# Binding a polar helical surface with antibody loops

A surface rich in charged and amide side chains is already well served by water. A binder must replace the hydrogen bonds it displaces while finding enough nonpolar area to bury. This was the problem posed by a heavy-metal-associated domain-containing protein from Bacillaceae, at a site where polar helices met loops and a few hydrophobic residues.

Target: MTEELTLYIKEAVDRSSIQNLESLLLKLNGVERALVDTQDGEVKITYDTNRISSTDVEETIRQNGFYLS

Starting antibody Fv: VH: QVQLQQSGPEVVKPGASVKMSCKASGYNFRVYQTHWVRQKPGQGLDWIGYILPIADFTDYDEKFKGKATLTSDTSTSTAYMELSSLRSEDTAVYYCARLDYGPGGPPAYDYWGQGTLVTVSS VL: DIVMTQSPDSLAVSLGERVTMNCKSSQSVYSSHHKRNLLAWYQQKPGQSPKLLIYWASTRASGVPDRFSGSGSGTDFTLTISSVQAEDVAVYYCQQSGKGYTFGGGTKLEIK

Backbone model:
């Protein structure tokens, strides 16, 4: 079952940091799409709930150097 | 309570392979990078590579591509490293370490295993 | 591939003396994303695994005594021990994590 998760990162990020975060998210087994908005730090993640939980997505983001609000 | 427990020492002949383990406890193993570091006798620290279990993703320093293979088993919270085609210069202690990149923290190794000594002798 | 150079290779001091050791990177290790230097210091006592001392160039890790401090920015970094104790006998390594994960060659500290 495919769902969308919306998260916000606290720090202003540049283009390379956005690309790194999107690349990280797309490596996760079960993540299908990931888009980060540089203006407000919104992160929209499309994922398969049978393969990955939203909690694990959030913890992975945190443990790889991003602050979520 | 965070702990990384590595497998015991290995003595092998040139040309052999060895697979060592790093069992994690006290944290969510699958969302942390586990890094591997070599220390030859009397020498400094060389980065080998890492694995991120939740992504089945590995990355290696160039000189270890084809020499080291990193895998993990999330059901047992264990990281593995296999070293192939061993030679005498591969004799070293091999450490695993957790990368702590949590809120406010840097990429830094906050917990290390005790090391696995691999001795390659003819 | 950032080369990390530590100096001196070794030093011997008396108990209670102030010690400095240096770490230089071939490129800046400053991260504009984190607004911090991606530089850590580790202590490795004889027969032990390395232990994290300092991260972000100047932040002490939990449980590390106040006598240890880190400073510097960009390419030039210093670890200082304000009053050396007997238990400080170790090799000290710097590490960058801005591009790859590269260690310096280490500085061995001994007590006279």
């Amino acid at each position: 079952m495919t769902e969308e998760l919306t998260l916000y990162i606290k720090e202003a990020v540049d283009r390379s940091s956005i690309q790194n975060l999107e690349s990280l998210l797309l490596k996760l087994n079960g993540v299908e799409r990931a888009l980060v908005d540089t203006q407000d730090g919104e992160v929209k993640i499309t994922y398969d709930t049978n393969r990955i939980s939203s909690t694990d997505v959030e913890e992975t983001i945190r443990q790889n150097g991003f602050y979520l609000s | 309570q965070v702990q990384l427990q590595q497998s015991g020492p290995e003595v092998v002949k040139p040309g052999a392979s060895v697979k060592m383990s790093c069992k994690a406890s006290g944290y969510n193993f699958r969302v942390y990078q586990t890094h591997w570091v070599r220390q030859k006798p009397g020498q400094g620290l060389d980065w080998i590579g890492y694995i991120l279990p939740i992504a089945d993703f590995t990355d290696y320093d160039e000189k270890f591509k084809g020499k080291a293979t990193l895998t993990s088993d999330t059901s047992t919270s264990t990281a593995y490293m296999e070293l192939s085609s061993l030679r005498s210069e591969d004799t070293a202690v091999y450490y695993c370490a957790r990368l702590d990149y949590g809120p406010g923290g840097p990429p830094a190794y906050d917990y290390w295993g005790q090391g696995t000594l691999v001795t390659v002798s003819s | 591939d950032i080369v990390m150079t530590q100096s001196p290779d070794s030093l011997a001091v008396s108990l209670g003396e102030r010690v400095t050791m240096n770490c230089k990177s071939s490129q800046s290790v400053y991260s504009s994303h984190h607004k911090r230097n991606l530089l850590a210091w580790y202590q490795q006592k004889p027969g032990q695994s390395p232990k994290l001392l300092i991260y972000w160039a100047s932040t002490r890790a939990s449980g590390v005594p106040d006598r240890f401090s880190g400073s510097g920015s960009g390419t030039d970094f210093t670890l200082t021990i304000s009053s050396v104790q007997a238990e400080d006998v170790a090799v000290y390594y710097c590490q960058q994590s801005g591009k790859g994960y590269t260690f310096g060659g280490g500085t061995k500290l001994e007590i006279k």

All structures and outcomes here were model predictions, untested by experiment. H: and L: mark the binder's heavy and light chains, numbered sequentially along each chain; residues without a prefix belong to the target. Each mutant was built from and compared with the baseline, the best design up to that point.

In the starting model, CDR-H1 lay against Asp56, Glu59, Gln63 and Asn64, and CDR-H2 against Lys27, Leu28, Ile52 and Asp56. CDR-H3 covered Gln63 to Gly65, while CDR-L1 reached Glu11, Ser17, Gly65 and Phe66.

## 1. The middle of CDR-H3

H:Tyr101→Pro with H:Gly102→Ser was predicted to be highly detrimental to binding. The tyrosine had rested on Gln63, Asn64 and Gly65, with the glycine grazing Arg62 and Gln63. The mutant could not be placed reliably. Proline removes a backbone NH and restricts the loop, which may have contributed.

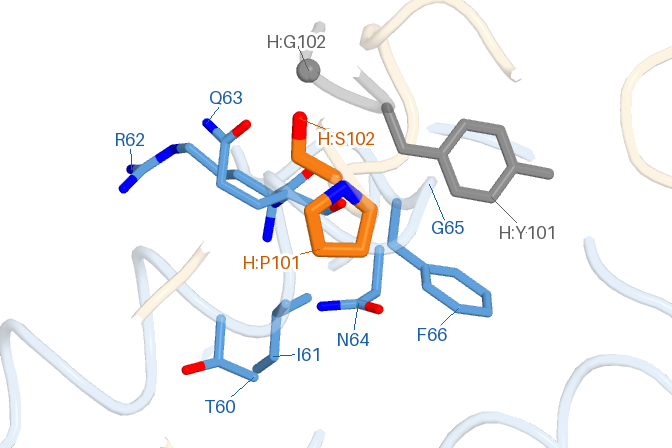
H:Tyr101→Pro and H:Gly102→Ser overlaid on the baseline pose near Arg62 to Gly65, with old side chains gray, new ones orange and target residues blue. Throughout, dashed lines are the polar contacts of just the one model drawn; the description keeps to bonds found in a majority of the models.

## 2. Substitutions across several loops

Carrying H:Gln33→Ser, H:Ile54→Arg, H:Pro103→Val and L:Ser32→Lys, the antibody was predicted to be a much weaker binder. H:Gln33 had hydrogen-bonded to Asn64, and H:Ile54 had pressed against Ile52 and Asp56; the other two made only glancing contacts. No dependable complex emerged. Serine may have been too short to reach Asn64, and arginine poorly suited to Ile52.

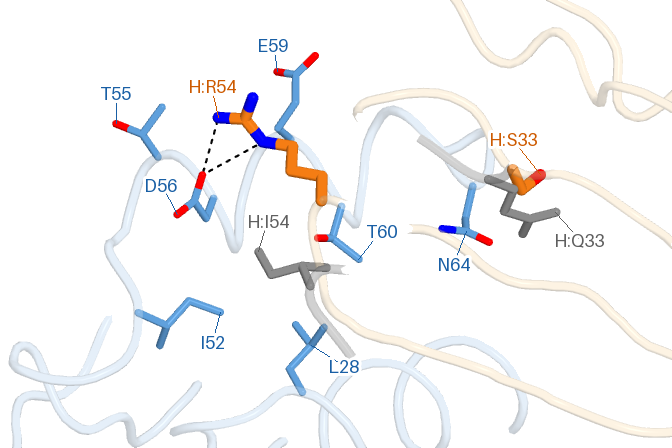
H:Ile54→Arg and H:Gln33→Ser, shown with Leu28, Ile52, Asp56 and Asn64.

## 3. Polar residues around the site

The mutant with H:Asn28→Phe, H:Asp56→Ala, L:Ser32→Ala and L:His33→Asn showed a loss in computed affinity. H:Asn28 had hydrogen-bonded to Glu59, which phenylalanine's side chain cannot do. L:His33 had bonded to Ser17 and lain against Glu11 and Phe66, while H:Asp56 and L:Ser32 only brushed the target. The new pose was too uncertain to show which change mattered.

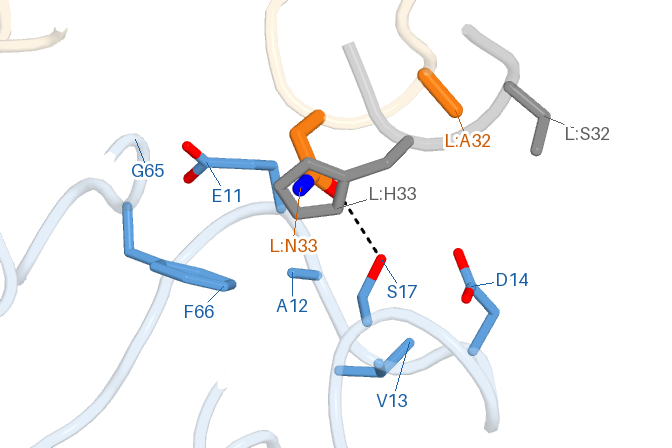
L:His33→Asn and L:Ser32→Ala beside Glu11, Asp14, Ser17 and Phe66.

## 4. Hydrophobic size and shape

Upon H:Val31→Tyr, H:Ile54→Val, H:Phe57→Leu and H:Tyr101→Ile, the complex was expected to form far less readily. The original residues had lain against Glu59, Ile52 and Asp56, Lys27, and Gln63 to Gly65, respectively. Reshaping all these surfaces together may have spoiled the fit, but the model settled on no clear arrangement.

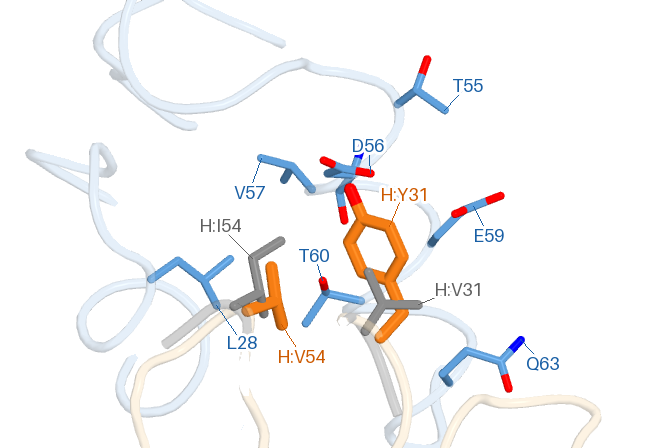
H:Val31→Tyr and H:Ile54→Val overlaid on the baseline pose near Leu28, Asp56 and Glu59.

## 5. Bulk in CDR-H3

H:Tyr101→Trp with H:Gly102→Val was likely to be very harmful to binding. No trustworthy pose replaced the tyrosine's fit over Gln63 to Gly65. A larger ring beside a β-branched residue may have been hard to accommodate so close to the target.

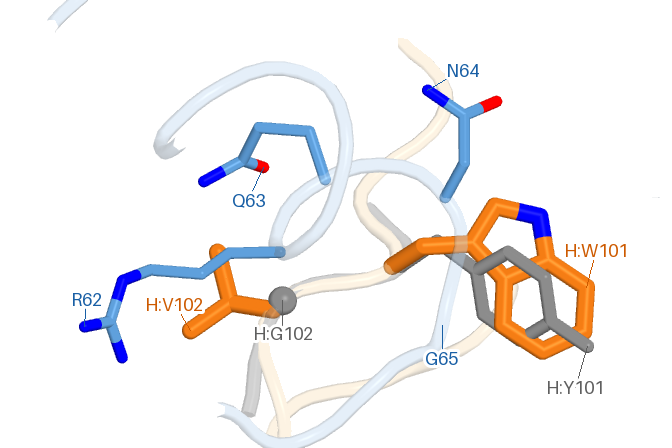
H:Tyr101→Trp and H:Gly102→Val facing Arg62, Gln63, Asn64 and Gly65.

## 6. Flexible side chains in CDR-H3

With H:Tyr101→Met and H:Gly102→Lys, the antibody was predicted to bind about as well as the baseline. Methionine only skimmed the stretch that tyrosine had covered. However, lysine settled against Gln63, and H:Pro103 gained contact with Gly65 and Phe66. These changes plausibly balanced out, and the baseline was kept.

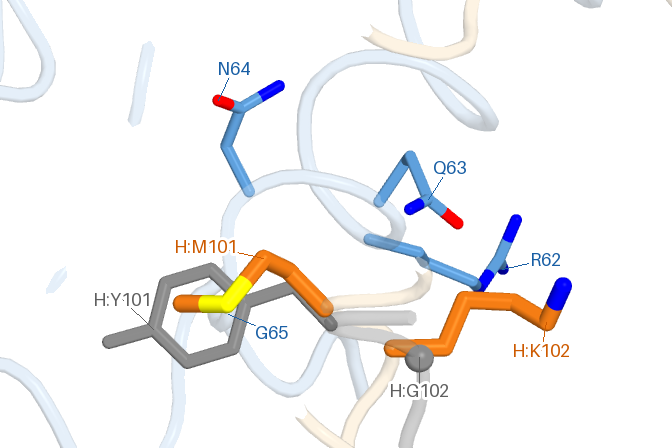
H:Tyr101→Met and H:Gly102→Lys next to Arg62 through Gly65.

## 7. Charge in CDR-H1

The mutant with H:Arg30→Ser and H:Tyr32→Glu showed a large loss in predicted affinity. The arginine had formed a salt bridge with Asp56, and the tyrosine had both covered and hydrogen-bonded to Gln63. The mutant's placement was unresolved. Losing the ring and bringing negative charge toward an acidic helix were both possible causes.

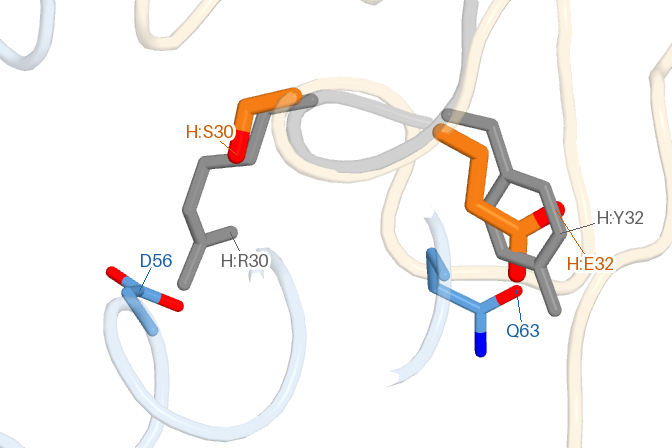
H:Tyr32→Glu and H:Arg30→Ser with Asp56 and Gln63.

## 8. CDR-H1 and CDR-L3

Upon H:Arg30→Tyr and L:Gly98→Glu, the modelled complex formed more readily. The salt bridge gave way to light contact with Asn29 and Asp56, and L:His34 lost its contact with Gly65, but the backbone of H:Ile54 gained a hydrogen bond to Asn29. L:Glu98, like the glycine, had no persistent target contact. The salt bridge thus seemed dispensable, perhaps because exposed ion pairs compete with water. This mutant became the baseline.

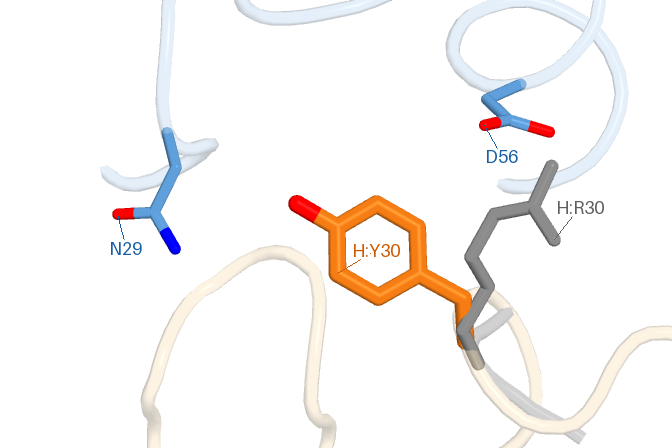
H:Arg30→Tyr beside Asn29 and Asp56.

## 9. Rings and aliphatic side chains

The combination of H:Phe57→Leu, H:Tyr101→Met, H:Gly102→Tyr and L:His33→Phe was predicted to be highly beneficial for binding. H:Met101 lay against Asn64, and its backbone hydrogen-bonded to Gln63 and to the backbone of Gly65. H:Tyr102 reached Arg62, whose side chain offers a good surface for a ring. L:Phe33 gave up histidine's bond to the Gly65 backbone but covered Val13, Ser17, Gly65 and Phe66, a partly nonpolar patch.

H:Leu57 loosened the contact with Lys27, while H:Asp56 gained a bond to Asn29 and H:Pro103 met Phe66. Since the same methionine had appeared in the neutral mutant 6, its value probably depended on the accompanying changes. All four mutations were carried forward.

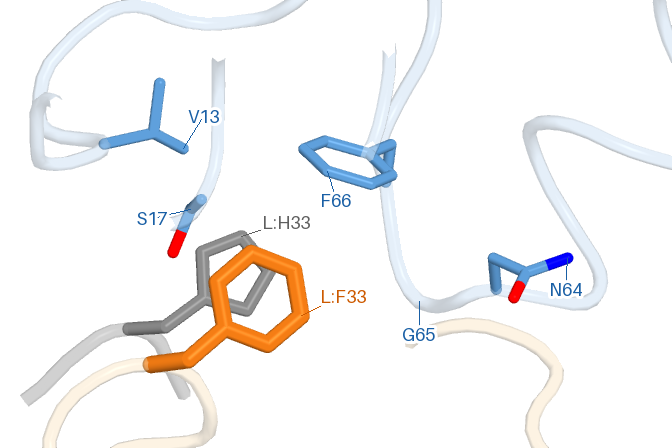
L:His33→Phe among Val13, Ser17, Gly65 and Phe66.

## 10. The flanks of CDR-H3

Carrying H:Asp100→Tyr and H:Pro107→Lys, the antibody was predicted to be a stronger binder. H:Tyr100 merely grazed Gln63, as the aspartate had, and H:107 had no lasting target contact before or after. H:Met101 gained packing against Gln63, so the effect may have come indirectly through loop shape. Both mutations joined the baseline.

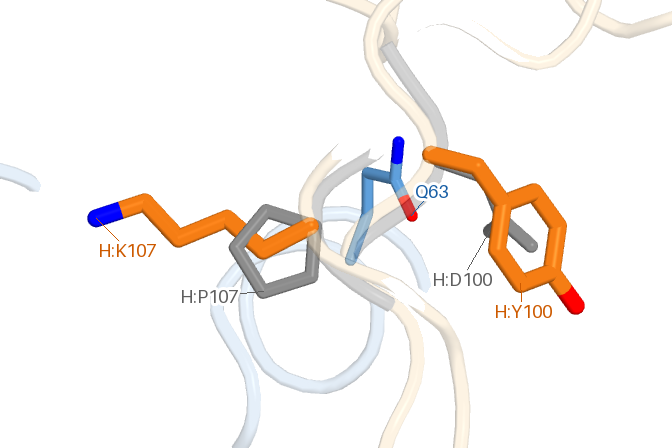
H:Asp100→Tyr and H:Pro107→Lys, shown with Gln63.

## 11. The edges of the interface

The mutant with H:Leu52→Gln and L:Ser32→Trp lost affinity in the calculation. Glutamine brushed Thr60 and Asn64 as well as leucine's partner Leu24, whereas tryptophan lost serine's faint contact with Asp14. H:Val31 gained contact with Thr60 and Gln63, but H:Ala55 came away from Leu28. The lost hydrophobic contact may have outweighed the gains.

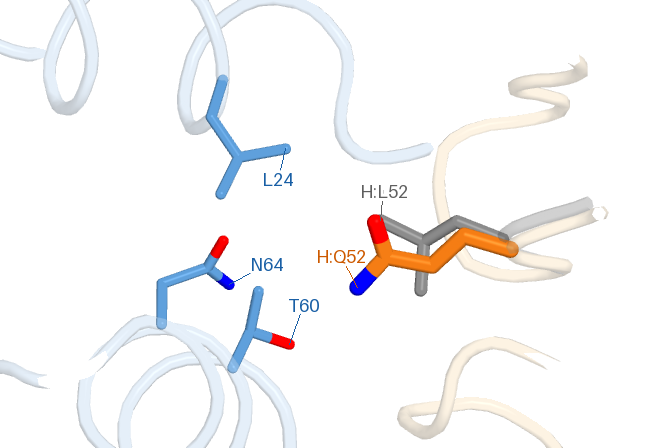
H:Leu52→Gln near Leu24, Thr60 and Asn64.

## 12. Residues facing the helix end

Upon H:Tyr32→Thr, H:Tyr102→Glu, H:Pro103→Trp and L:Phe33→Gln, the complex was predicted to form much less readily. Threonine lost contact with Gln63, and glutamate only skimmed Arg62 and Gln63, without tyrosine's backbone bond. Glutamine bonded to the Asn64 backbone but left Gly65 and Phe66. Tryptophan still covered Gly65 to Tyr67 and made a main-chain bond with Arg62, yet H:Gly104 lost its bond to Tyr67. The new polar contacts apparently could not replace the aromatic packing.

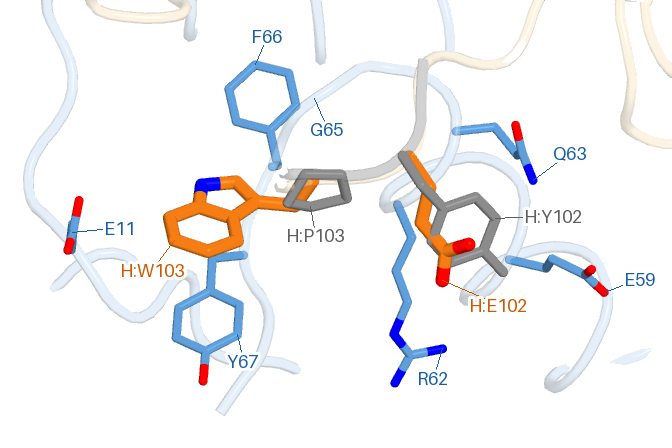
H:Pro103→Trp and H:Tyr102→Glu with Arg62, Gln63, Phe66 and Tyr67.

## 13. Amides in CDR-H1 and CDR-H3

H:Asn28→Trp with H:Met101→Gln was expected to be severely detrimental to binding. The asparagine had hydrogen-bonded to both Asp56 and Glu59, while the methionine had combined backbone bonds with packing on Gln63 and Asn64. No convincing pose was found. An indole may have fitted poorly between the acids, and glutamine would cost more to bury than methionine.

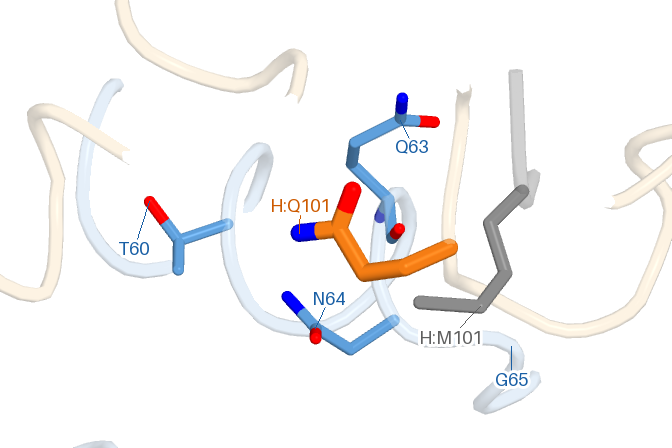
H:Met101→Gln overlaid on the baseline pose near Thr60, Gln63, Asn64 and Gly65.

## 14. CDR-H3 and CDR-L1

With H:Pro103→Ile and L:Ser32→Arg, the antibody was predicted to be a weaker binder. Proline had nestled against Arg62, Gly65, Phe66 and Tyr67; isoleucine kept only Tyr67. The H:Gly104 backbone bond again disappeared, suggesting that proline held the loop in position. The arginine made no lasting contact, even with nearby Asp14.

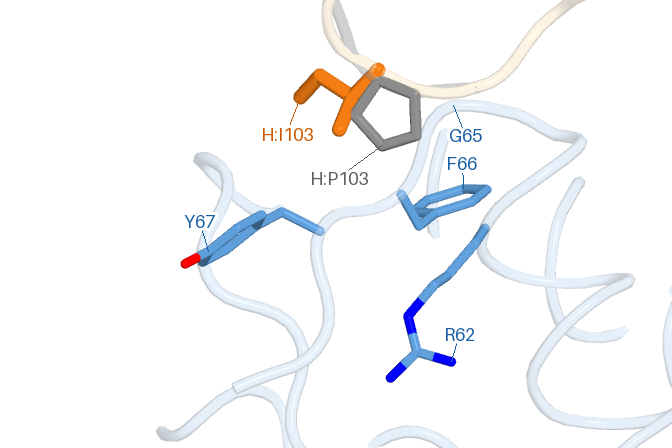
H:Pro103→Ile alongside Arg62, Gly65, Phe66 and Tyr67.

## 15. The tyrosines at Gln63

The mutant with H:Tyr32→Gly and H:Tyr102→Arg showed a steep drop in computed affinity. Glycine lost contact with Gln63. Arginine still lay against Gln63 but lost the backbone bond to it and the packing on Arg62, perhaps through charge repulsion.

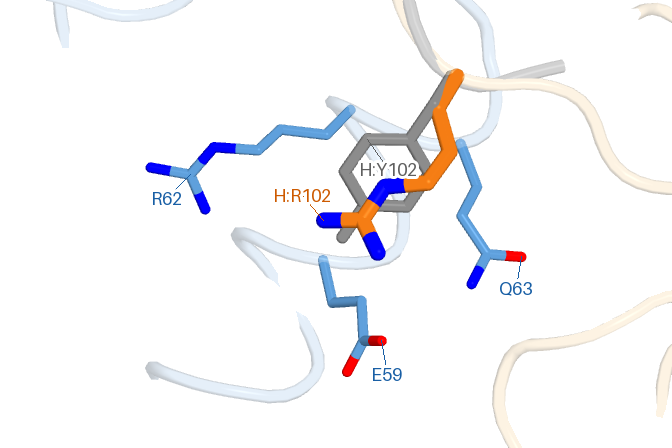
H:Tyr102→Arg near Glu59, Arg62 and Gln63.

## 16. CDR-H1 and CDR-L1

Upon H:Tyr30→His and L:Ser32→Asp, the modelled complex formed less readily. Histidine packed against and hydrogen-bonded to Asp56, which tyrosine had only brushed. However, H:Ala55 lost Leu28, and the new aspartate lost serine's slight contact with Asp14, possibly through repulsion. An added hydrogen bond did not guarantee a better prediction.

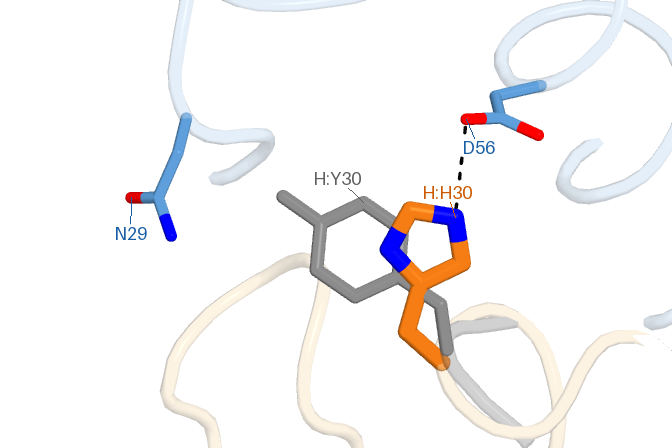
H:Tyr30→His beside Asn29 and Asp56.

## The best design and what the target favored

Mutant 10 was the best overall, with a confidently modelled interface and far better predicted binding than the start. It carried H:Arg30→Tyr, H:Phe57→Leu, H:Asp100→Tyr, H:Tyr101→Met, H:Gly102→Tyr, H:Pro107→Lys, L:His33→Phe and L:Gly98→Glu.

Final Fv: VH: QVQLQQSGPEVVKPGASVKMSCKASGYNFYVYQTHWVRQKPGQGLDWIGYILPIADLTDYDEKFKGKATLTSDTSTSTAYMELSSLRSEDTAVYYCARLYMYPGGPKAYDYWGQGTLVTVSS VL: DIVMTQSPDSLAVSLGERVTMNCKSSQSVYSSFHKRNLLAWYQQKPGQSPKLLIYWASTRASGVPDRFSGSGSGTDFTLTISSVQAEDVAVYYCQQSEKGYTFGGGTKLEIK

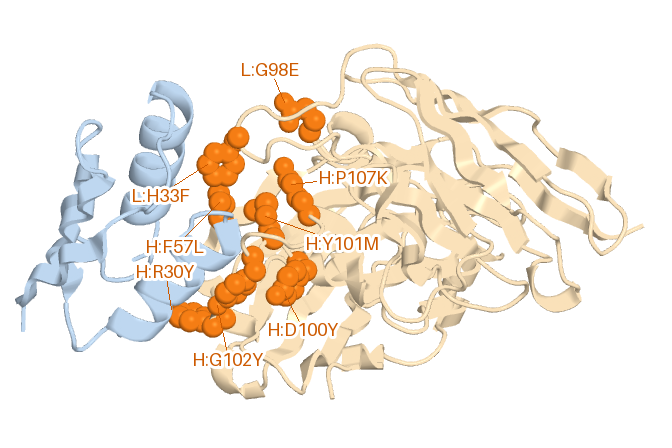
The final complex, with the target pale blue, the binder pale orange and side chains that differ from the start as orange spheres.

Because mutations always came in groups, each positional preference remained an inference. The predictions favored a close fit of CDR-H3 along Arg62 to Tyr67, secured by backbone hydrogen bonds: flexible, nonpolar methionine at H:101, an aromatic at H:102, proline at H:103, and H:Gly104 reaching Tyr67. Rings at H:Tyr32 and L:Phe33 covered Gln63 and the Phe66 patch, respectively.

Elsewhere, they favored a small hydrogen-bond donor at H:28 for Asp56 and Glu59, and compact nonpolar residues at H:31, H:54 and H:55 against the acidic helix, Ile52 and Leu28. H:Asp56 and the H:Ile54 backbone supplied bonds to Asn29, and no salt bridge was needed at H:30.

The changes to avoid, judging by these predictions, were removing the ring at H:32, trading H:Tyr102 for a charged residue, replacing H:Pro103, putting an aromatic at H:28, and pulling H:Ala55 off Leu28. No mutant that altered L:Ser32 improved on its baseline.